# Fitting a minibinder to the strands and loops of an FeS cluster biogenesis protein

This site asks a binder to do two kinds of chemistry at once: pair with the backbone of an exposed strand, and cover hydrophobic side chains that lie among charged and polar ones. Any polar group buried along the way gives up water and needs a new partner. The target is an FeS cluster biogenesis domain-containing protein from Hornefia, possibly just one domain of it, and the binder is a 94-residue minibinder. All structures and binding outcomes here are computed predictions, not measurements.

Target sequence: MRKTDITLTENAREKIRELEIQGLYPRLILTKSGCCSYTFDIYPDKLRGSDELTDVEDVHFIVTPQVREFAPTLRVDYGRRGILKNFIVKAK

Starting binder: GPLPALRRVIEPGPDGRLRERPYVDKNAFVAWVLAHVSDPEVRRRILRHAEALSAEEVAEVYRYFEANPGRLPRYSGSARPPPPAVQAFLDALR

Co-folded model of the target and the binder:
């Protein structure tokens, strides 16, 4: 299985630690953008039956194998995006 | 205006096949709520509350608004109170 390379900013790491205290993990998702392109996003979520946790330093992500295969390198930050603070995901 | 449309997440099903499922775009939903709120104190309270919502909680609140059409649903004091996440959101909106 290909290893997803995730780089975290300090803001992202701190937010994920906060989420883990609440029993939540950043779920890495693939969304459609327009008719023909895909983007990555993250939202906090509870662990579900078919989920797999991926270790990133001292925190954990929910990442499916299909997402892993499609985008092996990601940079994750946390900050204001629009009207709310959110995770900010950029693929290489 | 109408409740914003759900976005689509692409994820594997139990059989490993990719499927699409709807999910709530929190930014779009909160922007829709704020379009109906003029009081600056209420707007600040909603923004702070929404920042802390999980995906599950956002979905519960969205479903409540979807099921209770109108400008801004509110707690009615009925015999069956809304779920805790919905009640907390309505309290922040008041």

In the starting model, the binder's first strand pairs with the target through a backbone hydrogen bond from Ile10 to target Leu30. In its second strand, Tyr23 lies against target Ile29, Thr31 and Tyr43, while its helices reach target Leu84 and Tyr43. Each trial makes one or more replacements in the template, the best design so far, and is judged against it. Replacements always refer to the binder.

## The helices and the second strand

Trial 1 makes L47H in the second helix, and the variant, modelled with the target, seems no different as a binder. Leu47 only grazes target Ile83 and Leu84, whereas histidine hydrogen-bonds to the Ile83 backbone and rests against Leu84. Binder Asn27 also gains hydrogen bonds to the target backbone, while binder Glu20 stops packing against target Lys32. The added bonds bring no net advantage, and the template stays.

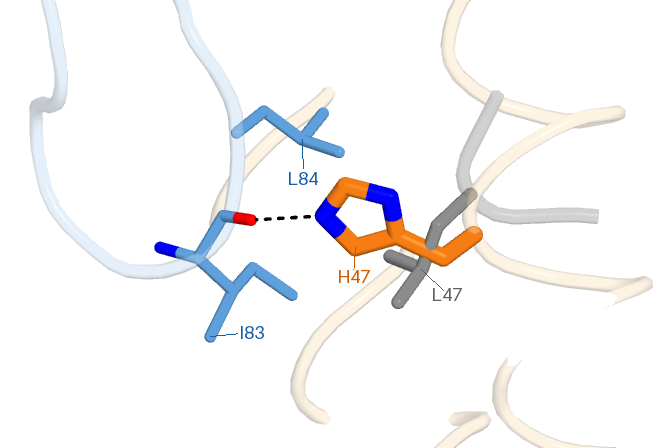
L47H beside target Ile83 and Leu84, with the old side chain in gray, the new one in orange and target residues in blue. These views use one predicted model apiece and draw its polar contacts as dashes; the text counts only contacts that most of the models share.

Trial 2 combines E20Q and R21V in the second strand with E51R in the second helix, and the variant is predicted to associate less readily than the template. In the template, Glu20 forms a salt bridge with target Lys32, Arg21 hydrogen-bonds to target Tyr43, and Glu51 brushes target Lys85. The variant cannot be placed reliably, so its contacts are unknown, and it is dropped with no single replacement to blame.

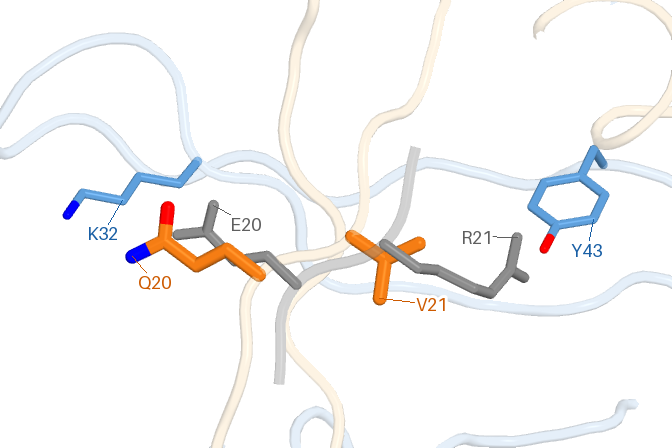
E20Q and R21V, shown with target Lys32 and Tyr43.

Trial 3 reverses a charge with E20K and shows unchanged predicted binding. The salt bridge to target Lys32 disappears, and the new lysine finds no lasting partner. Binder Arg7 also loses its bonds to target Thr31 and Asp41, but gains elsewhere, including a salt bridge from binder Glu56 to target Arg48, may compensate. Glu20 stays, although its salt bridge appears dispensable here.

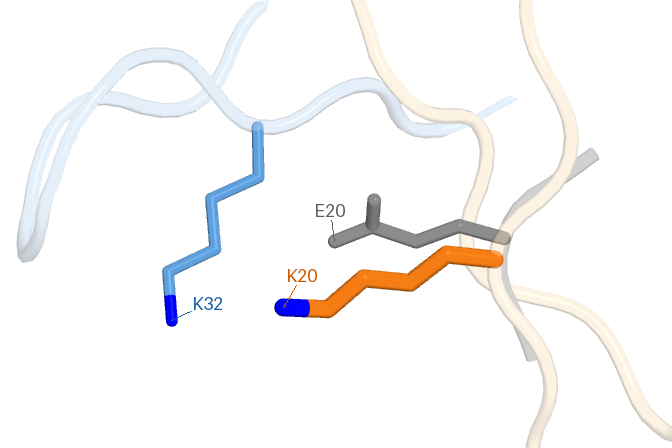
E20K, shown with target Lys32.

Trial 4 joins V9I, E20L and L47M, a predicted regression from the template. The original Val9, in the first strand, sits against target Ile29, while Glu20 pairs with target Lys32 and Leu47 skims target Ile83 and Leu84. All the new side chains are hydrophobic, but without a trustworthy pose their contacts cannot explain the loss. None is kept.

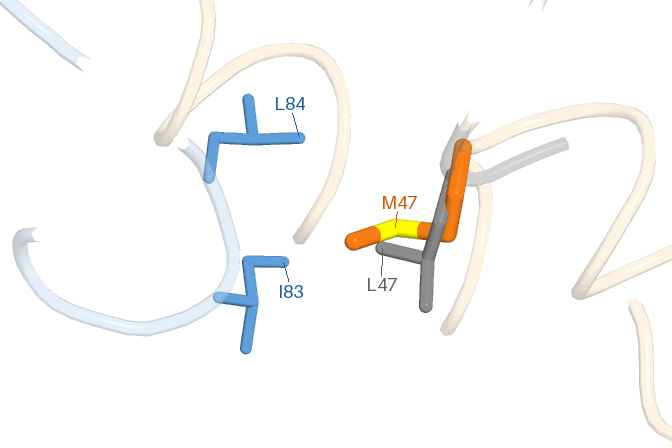
L47M near target Ile83 and Leu84, with the variant laid onto the template's pose.

Trial 5 makes A31V in the first helix, and the model reports unaltered binding. Alanine hardly reaches target Ile83, and the larger valine settles against it, while binder Glu20 loses its packing with target Lys32. A closer hydrophobic fit at this spot is not enough to change the template.

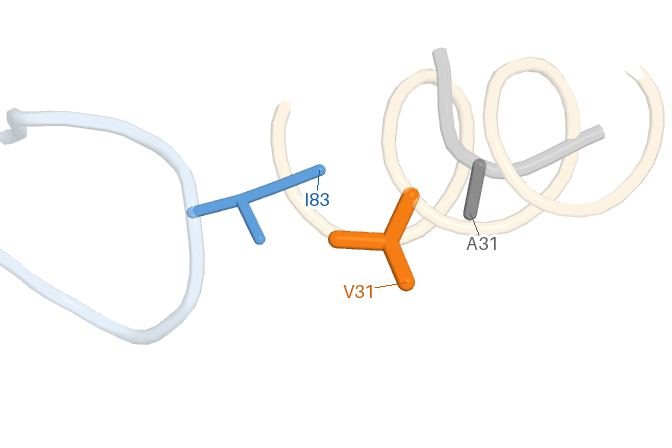
A31V next to target Ile83.

## The first strand and its surroundings

Trial 6 makes P12T in the first strand, and the modelled variant seems to bind much as the template does. Proline leans on target Gln66, whereas threonine hydrogen-bonds to it, and binder Asn27 gains bonds to the backbone of target Arg81 and Leu84. The target's glutamine apparently accepts either kind of neighbour. Pro12 stays.

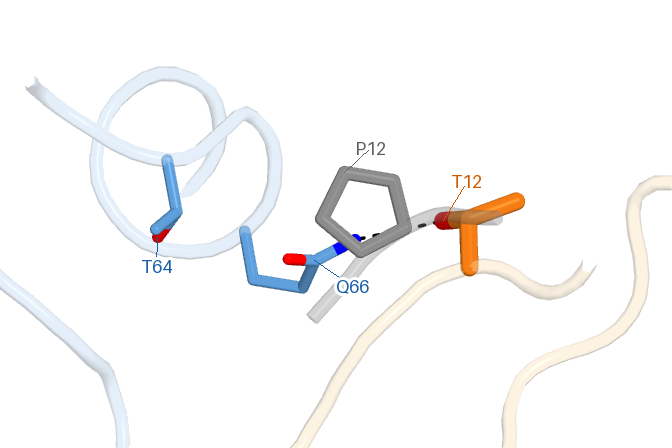
P12T, shown with target Thr64 and Gln66.

Trial 7 combines R7Q, L18P and H36Q, and the variant is predicted to associate far more readily than the template. In the first strand, Arg7 hydrogen-bonds to target Thr31 and forms a salt bridge with target Asp41, while Gln7 only skims target Thr31, Lys32 and Ser33. In the second strand, Pro18 touches target Gln66 more lightly than leucine does. Position 36, in the first helix, has no stable target contact in either form.

Elsewhere, binder Tyr23 now packs against target Asp41 and binder Glu51 against target Leu84, while binder Glu20 loses its packing with target Lys32. The binder may be seating itself better overall, but the contacts do not readily explain so large a gain, and no replacement can be credited alone. All three enter the template.

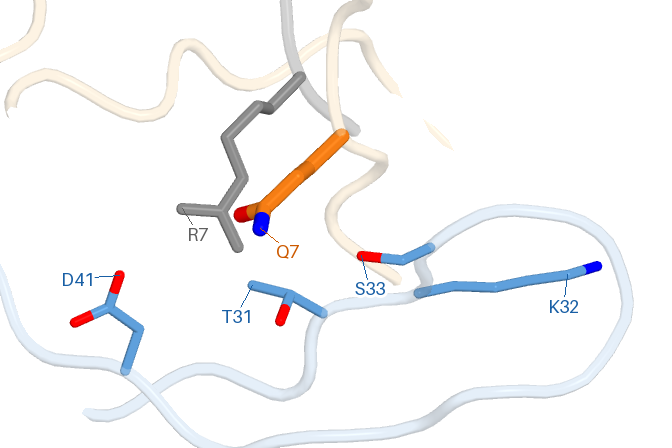
R7Q among target Thr31, Lys32, Ser33 and Asp41.

Trial 8 makes R8E in the first strand and shows poorer predicted binding. Both residues form a backbone hydrogen bond with target Lys32, and glutamate adds a salt bridge to it. However, binder Glu51 loses its hold on target Leu84 and the Lys85 backbone. An attractive local charge pair may be outweighed by losses elsewhere, and Arg8 stays.

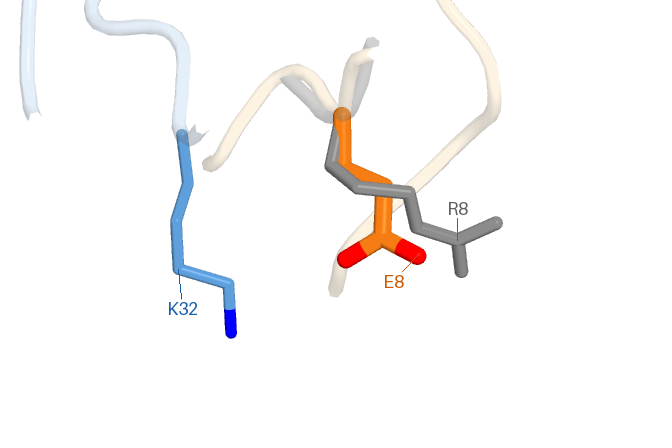
R8E beside target Lys32.

Trial 9 makes L47A in the second helix, with no predicted change from the template. Leucine rests against target Ile83, whereas alanine just brushes target Leu84. The large side chain seems to contribute little on balance, but the template keeps it.

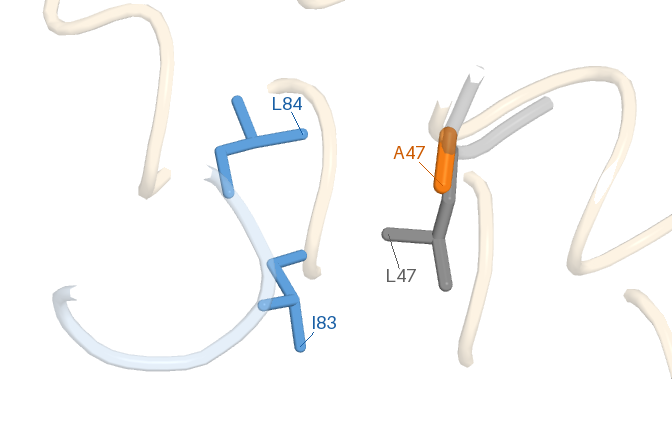
L47A, shown with target Ile83 and Leu84.

Trial 10 makes E11I in the first strand, and the model reports severely impaired binding. Glu11 scarcely meets target Gln66, while isoleucine lies against target Arg48. Its neighbours suffer: binder Ile10 loses its packing with target Leu30 and Tyr38, and binder Pro12 with target Pro65. The new contact may pull the strand out of its seat, and the replacement is discarded.

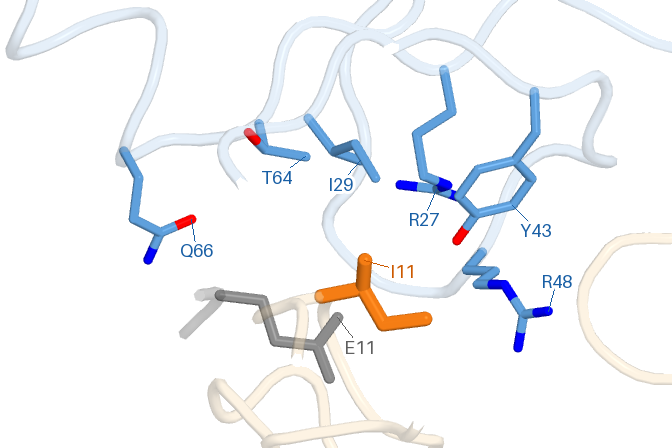
E11I, shown with target Arg27, Ile29, Tyr43, Arg48, Thr64 and Gln66.

Trial 11 combines Q7R, L47A and V61I, and the modelled variant seems a weaker binder. Arg7 turns glutamine's light contacts into a salt bridge with target Asp41 and hydrogen bonds to target Thr31 and Thr39. Ala47 still meets target Ile83, and position 61, in the third helix, has no steady partner before or after.

Binder Tyr23 loses its packing with target Asp41, binder Lys26 and Glu51 lose theirs with target Leu84, and binder Arg21 comes near the like charge of target Arg48. Arg7 may compete with Tyr23 for the target's aspartate, which would fit trial 7, though neither trial isolates it. The template stays.

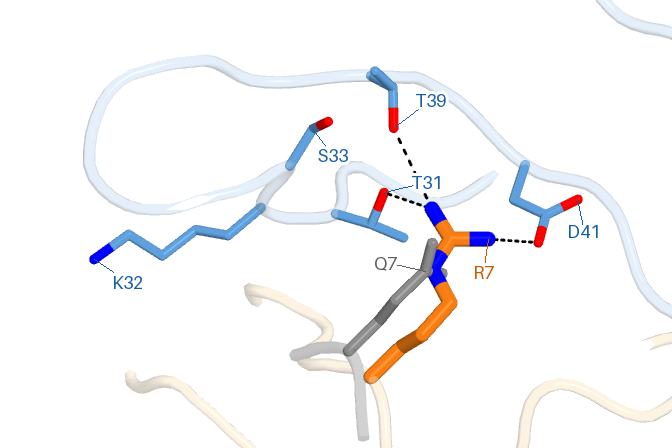
Q7R among target Thr31, Lys32, Ser33, Thr39 and Asp41.

## The helical face, a loop and the strand edge

Trial 12 places K26F in the first helix and L47E and E51Y in the second, and the variant is predicted to associate far less readily. In the template, Lys26 and Glu51 lie against target Leu84, Leu47 meets target Ile83, and Glu51 bonds to the backbone of target Lys85. Two aromatic rings and a relocated charge may disturb this patch, but no dependable pose emerges to confirm it. All three are dropped.

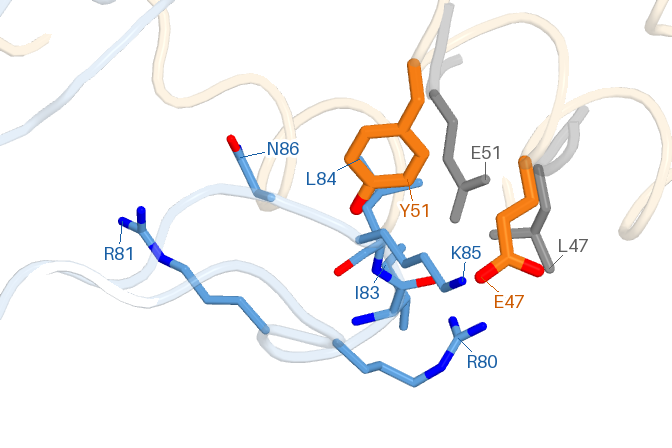
E51Y and L47E laid onto the template's pose, with target Arg80, Arg81, Ile83, Leu84, Lys85 and Asn86.

Trial 13 makes A79G in a binder loop and shows unchanged computed binding. Neither residue keeps contact with the target, so removing the methyl group probably matters little to the interface. Ala79 stays.

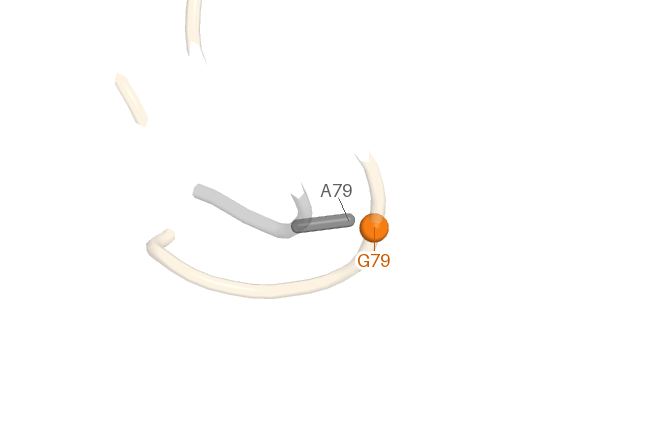
A79G, with no target residue close enough to be drawn.

Trial 14 repeats A31V on the current template, with no predicted change. Valine again turns a glancing contact with target Ile83 into packing, and binder Ile10 gains contact with target Gln66. The replacement is neutral in both backgrounds and is not adopted.

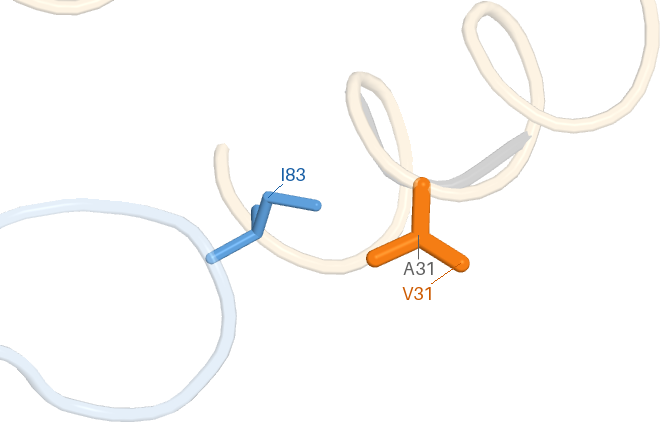
A31V, shown with target Ile83.

Trial 15 combines I10V, E20R and L47R, and the model reports greatly impaired binding. Besides its backbone bond, Ile10 nestles against target Leu30, Lys32 and Tyr38, a space valine may fill less well. The arginines replace the salt bridge partner of target Lys32 and a hydrophobic neighbour of target Ile83. The variant's placement is uncertain, and the neutral E20K result cautions against blaming charge reversal alone. The template stays.

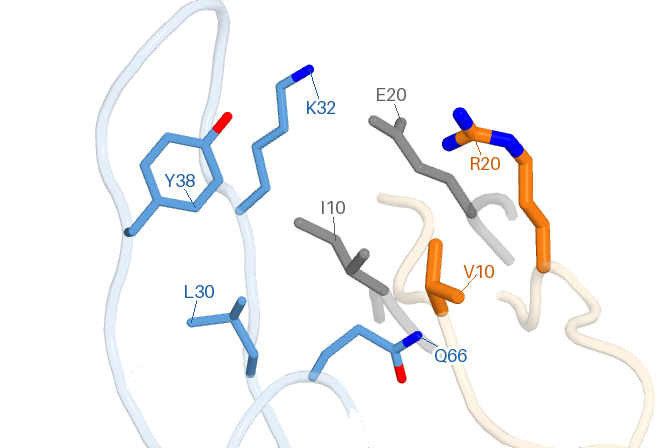
I10V and E20R laid onto the template's pose, with target Leu30, Lys32, Tyr38 and Gln66.

Trial 16 makes A55R in the third helix, and the modelled variant seems a stronger binder. Alanine already packs against target Tyr43, and arginine keeps that contact while adding a hydrogen bond. A long side chain with a polar tip plausibly suits tyrosine, which offers both a ring and hydrogen-bonding groups. Arg55 joins the template.

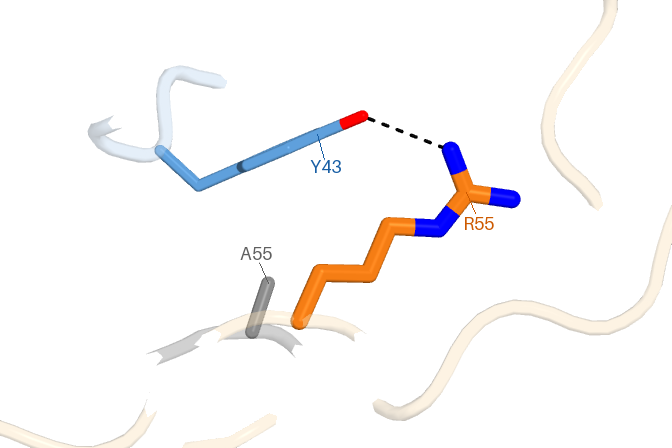
A55R beside target Tyr43.

Trial 17 repeats L47A, and the variant is predicted to associate more readily than the template. Alanine packs against target Ile83 as leucine does, while binder Glu51 trades its hydrogen bond to the backbone of target Lys85 for one to target Tyr78. The same replacement is neutral in trial 9, where the template lacks only Arg55, so the benefit seems to depend on that residue, perhaps through a small shift of the helices. Ala47 is kept.

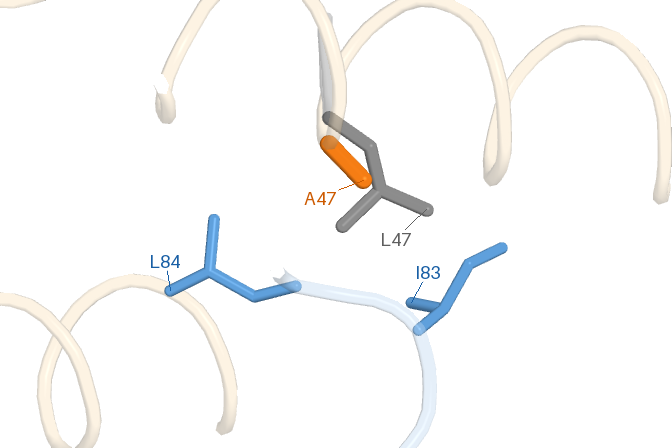
L47A near target Ile83 and Leu84.

## The whole interface

The best design carries R7Q, L18P, H36Q, L47A and A55R. It is predicted to bind far better than the starting design, and its interface is modelled with confidence.

Final binder: GPLPALQRVIEPGPDGRPRERPYVDKNAFVAWVLAQVSDPEVRRRIARHAEALSREEVAEVYRYFEANPGRLPRYSGSARPPPPAVQAFLDALR

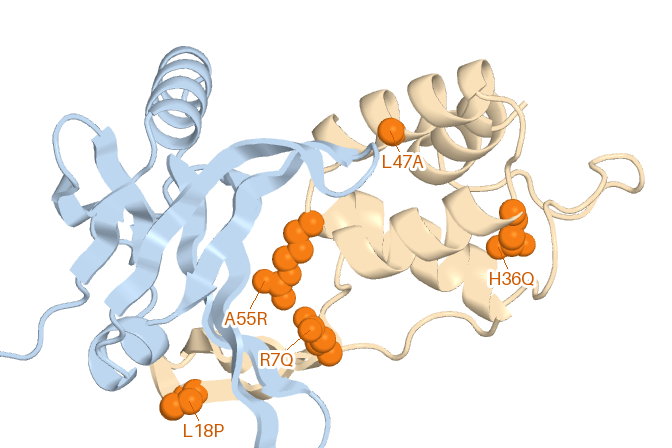
The final complex, with the target in pale blue, the binder in pale orange and side chains that differ from the start as orange spheres.

The predictions favor a first strand whose backbone pairs with target Lys32 and Leu30 through binder Arg8 and Ile10. Hydrophobic side chains support that pairing, with binder Val9 on target Ile29 and binder Ile10 on target Leu30 and Tyr38. The binder's aromatic Tyr23 spans target Ile29, Thr31, Asp41 and Tyr43. Glutamine at binder position 7, which ends up bonded to target Ser33, accompanies the better designs but is never tested alone. Binder position 12 tolerates proline or threonine, and position 20 either charge in the starting background.

On the helices, the favored design covers target Leu84 with binder Lys26 and Val30, and target Ile83 with binder Leu34 and Ala47. The predictions prefer arginine at binder position 55 against target Tyr43 and, once it is present, a small side chain at 47, with the binder's polar Glu51 reaching target Tyr78.

They disfavor glutamate at binder position 8 and isoleucine at 11, both of which gain a local contact while loosening others, as well as the tested combination of aromatic rings and an acid facing target Ile83 and Leu84. At this site, a new contact is best judged by whether the strand and helices stay seated around it.